The target is a Barstar (barnase inhibitor) domain-containing protein from Planctomycetia.

Target sequence: MDRTTFEINGNSFQDFAGFVAEFNREFVTHVGGKWNGNLDAFNDYLSWTNAHSIIRWSNSAKSRNDLGHDAMADWLSDNLQKCHPSNRPSVHSRLDNAKNKNGPTLFDTLVEIMQMNAEYVTLQLA

Starting minibinder: DFEFFKEKFKFFAERLSKEEAKKRLKKSVENREKLGFSPFSKEELKEILIEVYEKYFGEKPDEILKLIE

Structure prediction before any mutation:
């Protein structure tokens, strides 16, 4: 239980793979994990602390541009192959929306997941 | 993935009060159900929850199982 504030710097990466590396280094390693970009695991790690944590995401406007609908579509395309068959219709619908620049971006989805865990993690967008 | 879930239970059981661990786990399952990205069937999730919840908390996870029905 070492840190109450963790820094994620949007200038340090420009795609989802880069975000995964940054988040691992700045947050997940400190809670004893290793994250591969799975969003269920992302949700889980956000509550894997002894005390309330703060994540400060600096230069987040850049990240909003970097992690847009195209990034969301790429992630959903991969998940469509990995999710349980009962989830495929919904994932396919979300993929279609992302391809048409509709619905949440990948940035929006990451922020939503962090906000779902607001009881344990406070997100500060800067 | 099953091993990741077991490591999460272990972390909670070792570091949190029983009440707090239950709350965090319930929230985690609620969030996963809303996300809809899971590689597990509902039956697989129930099996994992029953096994590890009893192991670490000595109880059946009746309230949490309702979330994945």

All structures and binding outcomes here are computational predictions, and none has been measured.

## Mutant 1: F37N and P39T

The binder loop mutations F37N and P39T come out behind the starting design in the prediction. Binder F37 lies against target L39, W75, L76, N79 and R94. Asparagine keeps only the W75 packing, though it adds a hydrogen bond to R94, while binder T39 picks up target K82. Lost hydrophobic contact is the likely cost, but P39T may contribute.

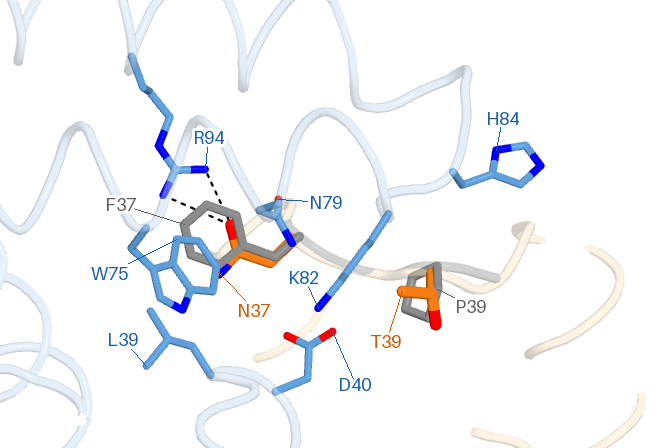
F37N and P39T, with old side chains in gray, new ones in orange and target residues including L39, W75, K82 and R94 in blue. These views use one predicted model apiece and draw its polar contacts as dashes; the discussion ignores those that don't recur across predictions.

## Mutant 2: K23G and L35I

K23G with L35I, both in binder helix 2, falls far behind the incumbent, the best design so far. Isoleucine keeps leucine's contacts with target I113 and R94 and adds L39 and N43, but binder F37 loses its packing and backbone hydrogen bond with target N79. A β-branched side chain may displace the adjoining loop, or glycine may weaken the helix; this pair cannot separate the two.

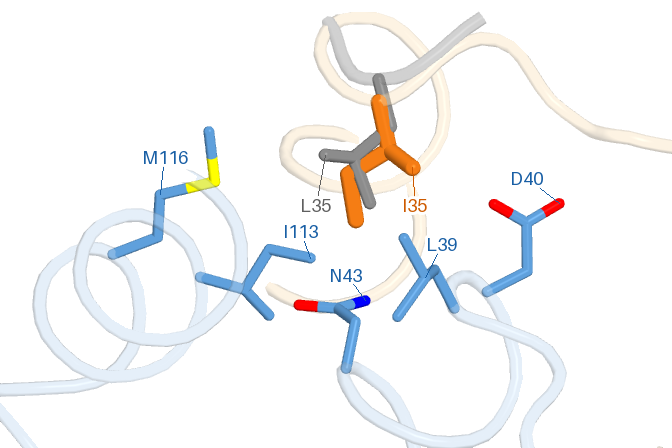
L35I beside target L39, N43, I113 and M116.

## Mutant 3: R15S and K34N

The prediction puts R15S with K34N behind the incumbent. Binder K34, in helix 2, rests on target M116, which the shorter asparagine hardly reaches. In helix 1, binder R15 only grazes target N50, and serine has no lasting contact. The M116 packing is the clearest loss, although removing two positive charges could also matter against an acidic site.

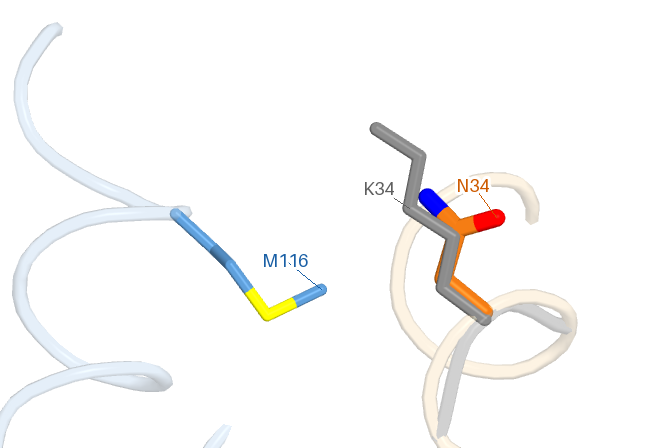
K34N next to target M116.

## Mutant 4: R24N and F40H

With R24N and F40H, the binder trails the incumbent. From helix 2, binder R24 hydrogen-bonds to the backbone of target S47 and T49 and leans on Y120. Asparagine bonds to S47 alone, suggesting that arginine's reach is useful. Binder K8 also loses its salt bridge to target D44. Loop position 40 scarcely meets target H84 with either side chain.

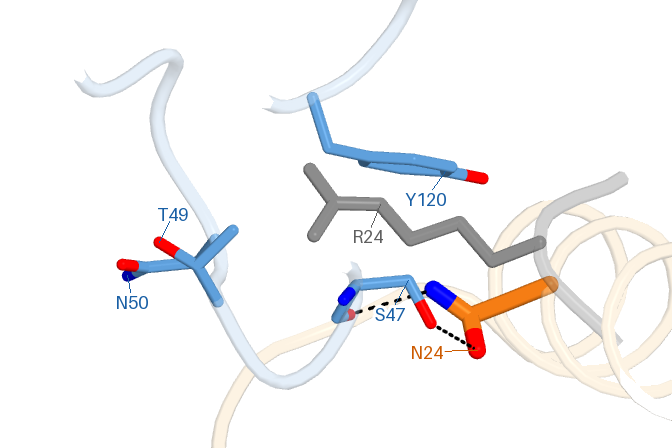
R24N with target S47, T49, N50 and Y120.

## Mutant 5: F11H and L16F

F11H and L16F come out ahead in the prediction, and both are carried forward. In helix 1, binder H11 keeps a ring against target W48 and gives up the T49 contact for a hydrogen bond to the W48 backbone. In the following loop, binder F16 settles against target N50, which leucine only brushed. Either the polar ring or the larger loop residue could supply the gain.

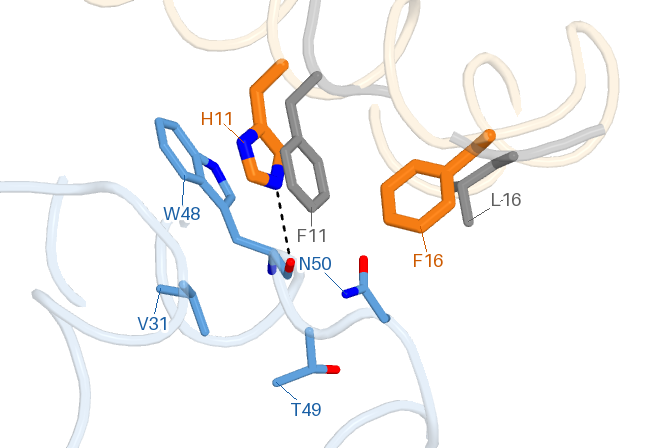
F11H and L16F near target W48, T49 and N50.

## Mutant 6: E20K and R32N

The helix 2 pair E20K and R32N lands behind the new incumbent. Binder R32 forms salt bridges with target D40 and D44. Asparagine still touches D40 but replaces the bridges with neutral hydrogen bonds to N43 and D44, probably a poorer match for this acidic patch. Binder position 20 stays peripheral before and after.

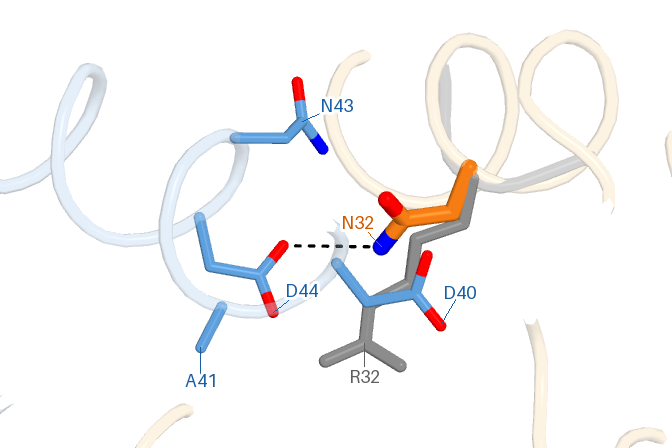
R32N facing target D40, N43 and D44.

## Mutant 7: K8M and S28V

Combining K8M with S28V puts the design ahead, and both mutations join the incumbent. In helix 1, binder M8 keeps lysine's packing against target D44 and W48 without the D44 salt bridge. In helix 2, binder V28 trades serine's hydrogen bonds with target N43 and D44 for packing against D44. Binder K27 also gains a bond to the target M116 backbone. Nonpolar fit may be worth more here than the lost polar pairings, though neither mutation is tested alone.

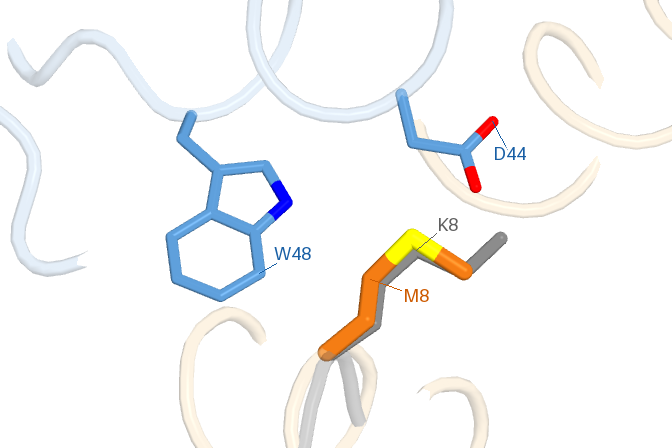
K8M against target D44 and W48.

## Mutant 8: F4H and F37L

F4H with F37L draws level with the incumbent, which stays in place. In helix 1, binder H4 retains target A41, D44 and Y45, loses W48 and adds a hydrogen bond to D44. Binder L37 lets go of target L76 and R94 but holds L39, W75 and N79. Leucine seems to preserve enough of the hydrophobic contact that asparagine gave up.

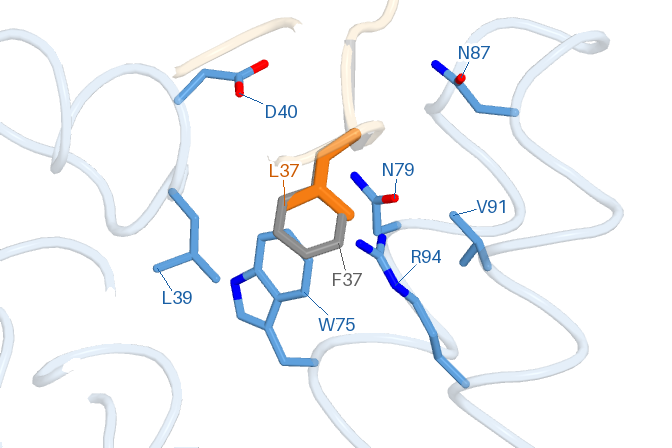
F37L among target L39, W75, N79 and R94.

## Mutant 9: F37L and I68V

Paired with I68V, F37L leaves the prediction essentially unchanged, and neither mutation is kept. Binder L37 again sits against target L39, W75 and N79, with its backbone bond to N79 intact. Binder position 68, in helix 4, makes no sustained target contact, so this is cleaner evidence that position 37 can do without an aromatic ring.

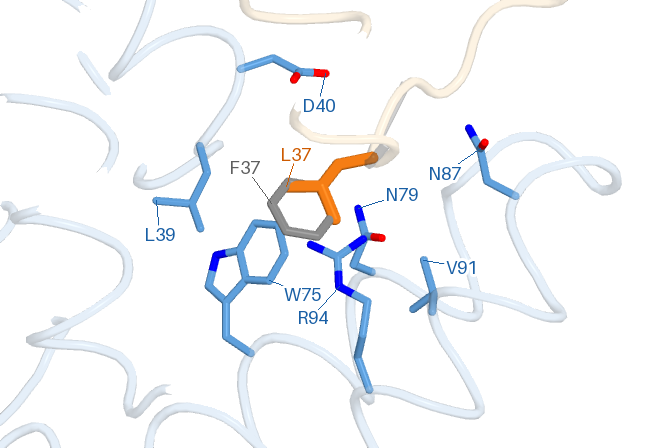
F37L with target L39, W75 and N79 nearby.

## Mutant 10: R32D and F37S

R32D and F37S together come out far behind. Binder D32 puts a negative charge beside target D40 and D44, so repulsion probably replaces the salt bridges. Binder S37 hydrogen-bonds to target D40 but keeps only W75 of phenylalanine's packing partners, and binder L35 slips off target M116. Both mutations plausibly contribute, in unknown shares.

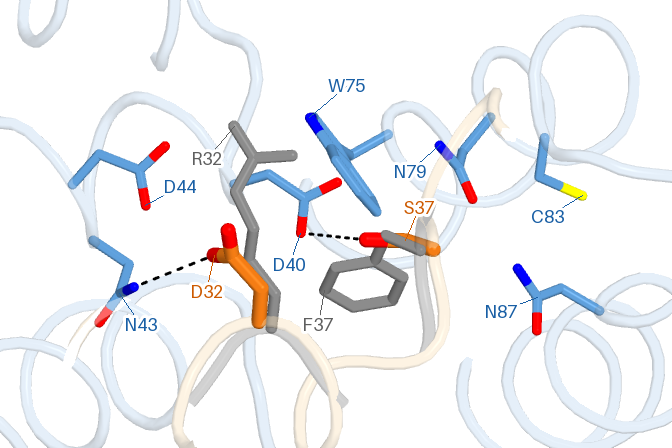
R32D and F37S with target D40, D44, W75 and N79.

## Mutant 11: F37L and F40Y

The loop pair F37L and F40Y roughly ties with the incumbent and is not adopted. Leucine repeats its contacts with target L39, W75 and N79. Binder Y40, like phenylalanine, only skims target H84, so the added hydroxyl appears to find no useful partner.

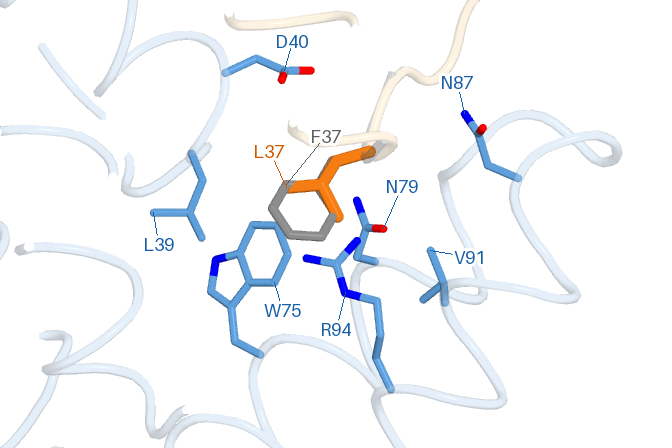
F37L alongside target L39, W75, N79 and V91.

## Mutant 12: V28T and F40Y

The prediction for V28T with F40Y is on a par with the incumbent, so V28 and F40 remain. Binder T28 lies against target D44 as valine does, and its backbone regains a hydrogen bond to target N43. Binder Y40 is again marginal. Threonine and valine share a small branched shape, which may count for more here than polarity.

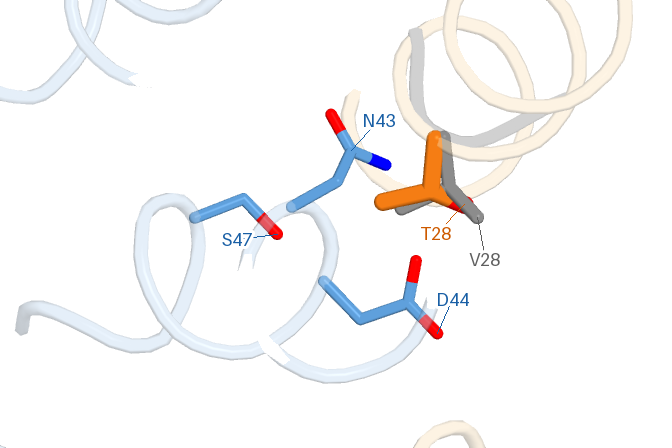
V28T beside target N43, D44 and S47.

## Mutant 13: K23H and R32H

K23H and R32H finish about even with the incumbent and are not carried forward. Binder H23 exchanges a salt bridge with target E119 for a hydrogen bond and packing. Binder H32 loses both its salt bridges but lies against target D40 and D44 and hydrogen-bonds to D44. The bridges therefore look replaceable, perhaps because histidine covers the patch better than asparagine. Binder F37 also loses its contacts with target N79, so that loss need not be costly.

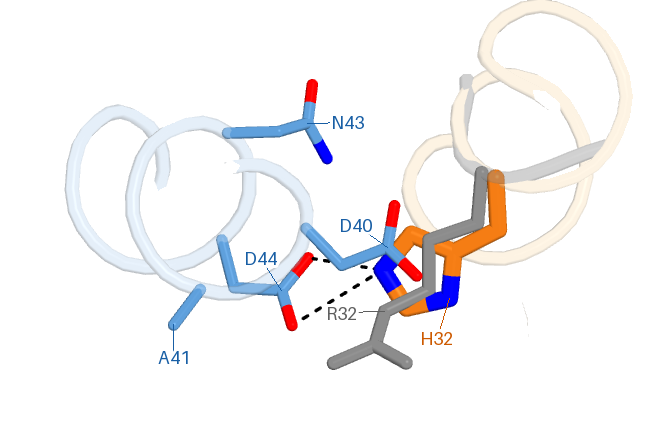
R32H next to target D40, A41, N43 and D44.

## Mutant 14: E20S and R32N

The mutant carrying E20S and R32N drops behind. Binder N32 again substitutes hydrogen bonds to target N43 and D44 for the salt bridges, while S20 stays off the target. Binder H11 also loses its bond to target W48, and binder F12 its contact with target S47. Two setbacks with different partners at position 20 point to R32N as the likely cause.

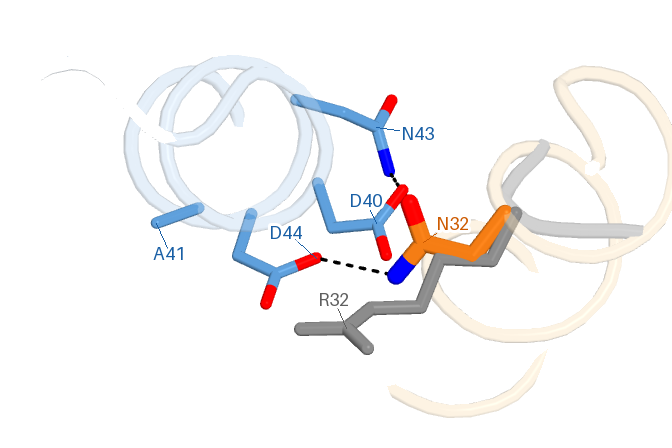
R32N near target D40, N43 and D44.

## Mutant 15: N31E and G36A

N31E plus G36A ends up far behind in the prediction. From helix 2, binder N31 hydrogen-bonds to target N43 and N117; glutamate still touches N43 and M116 but makes neither bond. Binder position 36 has little target contact either way, yet neighbouring F37 loses target L76 and its bond to N79. The missing amide may be responsible, or the loop may need glycine's backbone freedom.

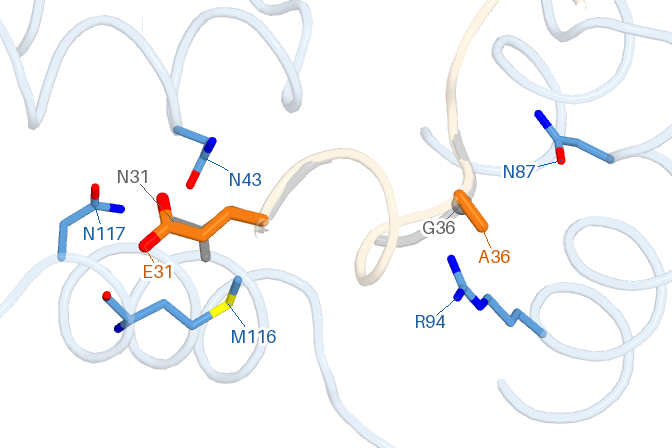
N31E and G36A with target N43, N87, R94, M116 and N117.

## Mutant 16: K23D and L35E

K23D with L35E trails the incumbent by a wide margin. Binder D23 forfeits the salt bridge to target E119. Binder E35 still reaches target I113 and M116, but brings a carboxylate to that nonpolar surface and close to target E112. Charge repulsion and the cost of shedding water are plausible penalties, though the two mutations are not separated.

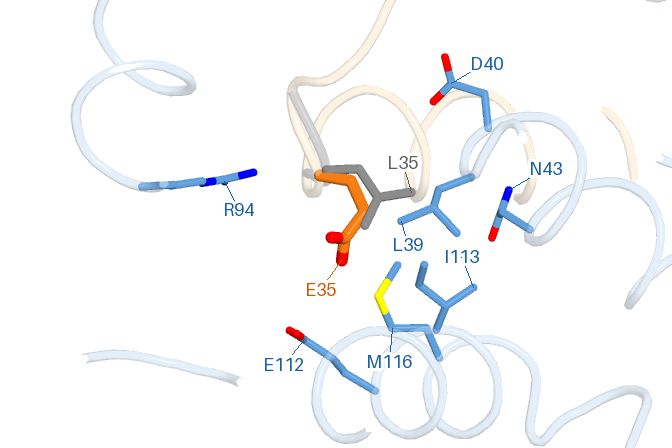
L35E among target R94, E112, I113 and M116.

## The final design and what the predictions favor

The best design is mutant 7, which carries K8M, F11H, L16F and S28V. It comes out far ahead of the start in the prediction, and its interface is modelled with confidence.

Final sequence: DFEFFKEMFKHFAERFSKEEAKKRLKKVVENREKLGFSPFSKEELKEILIEVYEKYFGEKPDEILKLIE

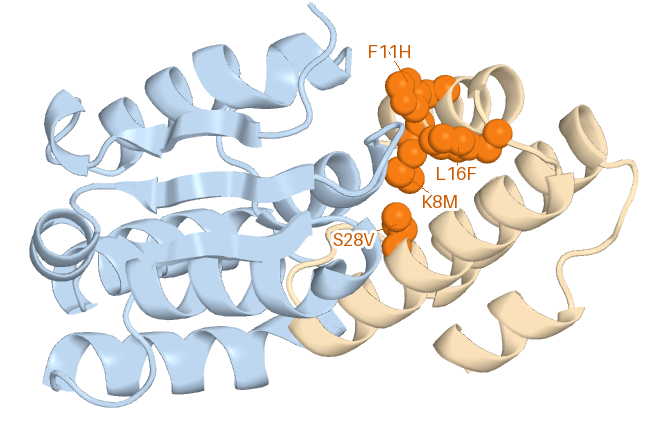
The final complex, with the target in pale blue, the binder in pale orange and side chains that differ from the start as orange spheres.

Every mutant changes two positions, so preferences for single residues are inferences. Around target D44 and W48, the predictions favor close packing from binder F4, M8, H11 and F12, with H11 also bonding to the target backbone. F16 accompanies that histidine in the following loop, and valine or threonine suits binder position 28.

Along binder helix 2, they favor a long hydrogen-bond donor at R24, an amide at N31 for target N43 and N117, and arginine or histidine at 32 for target D40 and D44. Lysine or histidine at binder 23 meets target E119, while binder K34 and L35 together cover target M116 and I113. In the loop, binder position 37 does best with phenylalanine or leucine against target L39 and W75.

The predictions disfavor small polar residues at binder 37 and shortening to asparagine at 24, 32 or 34. The largest setbacks come with acidic residues at 23, 31, 32 or 35, and with the K23G and L35I pair. Binder G36 is safest kept until it is tested alone.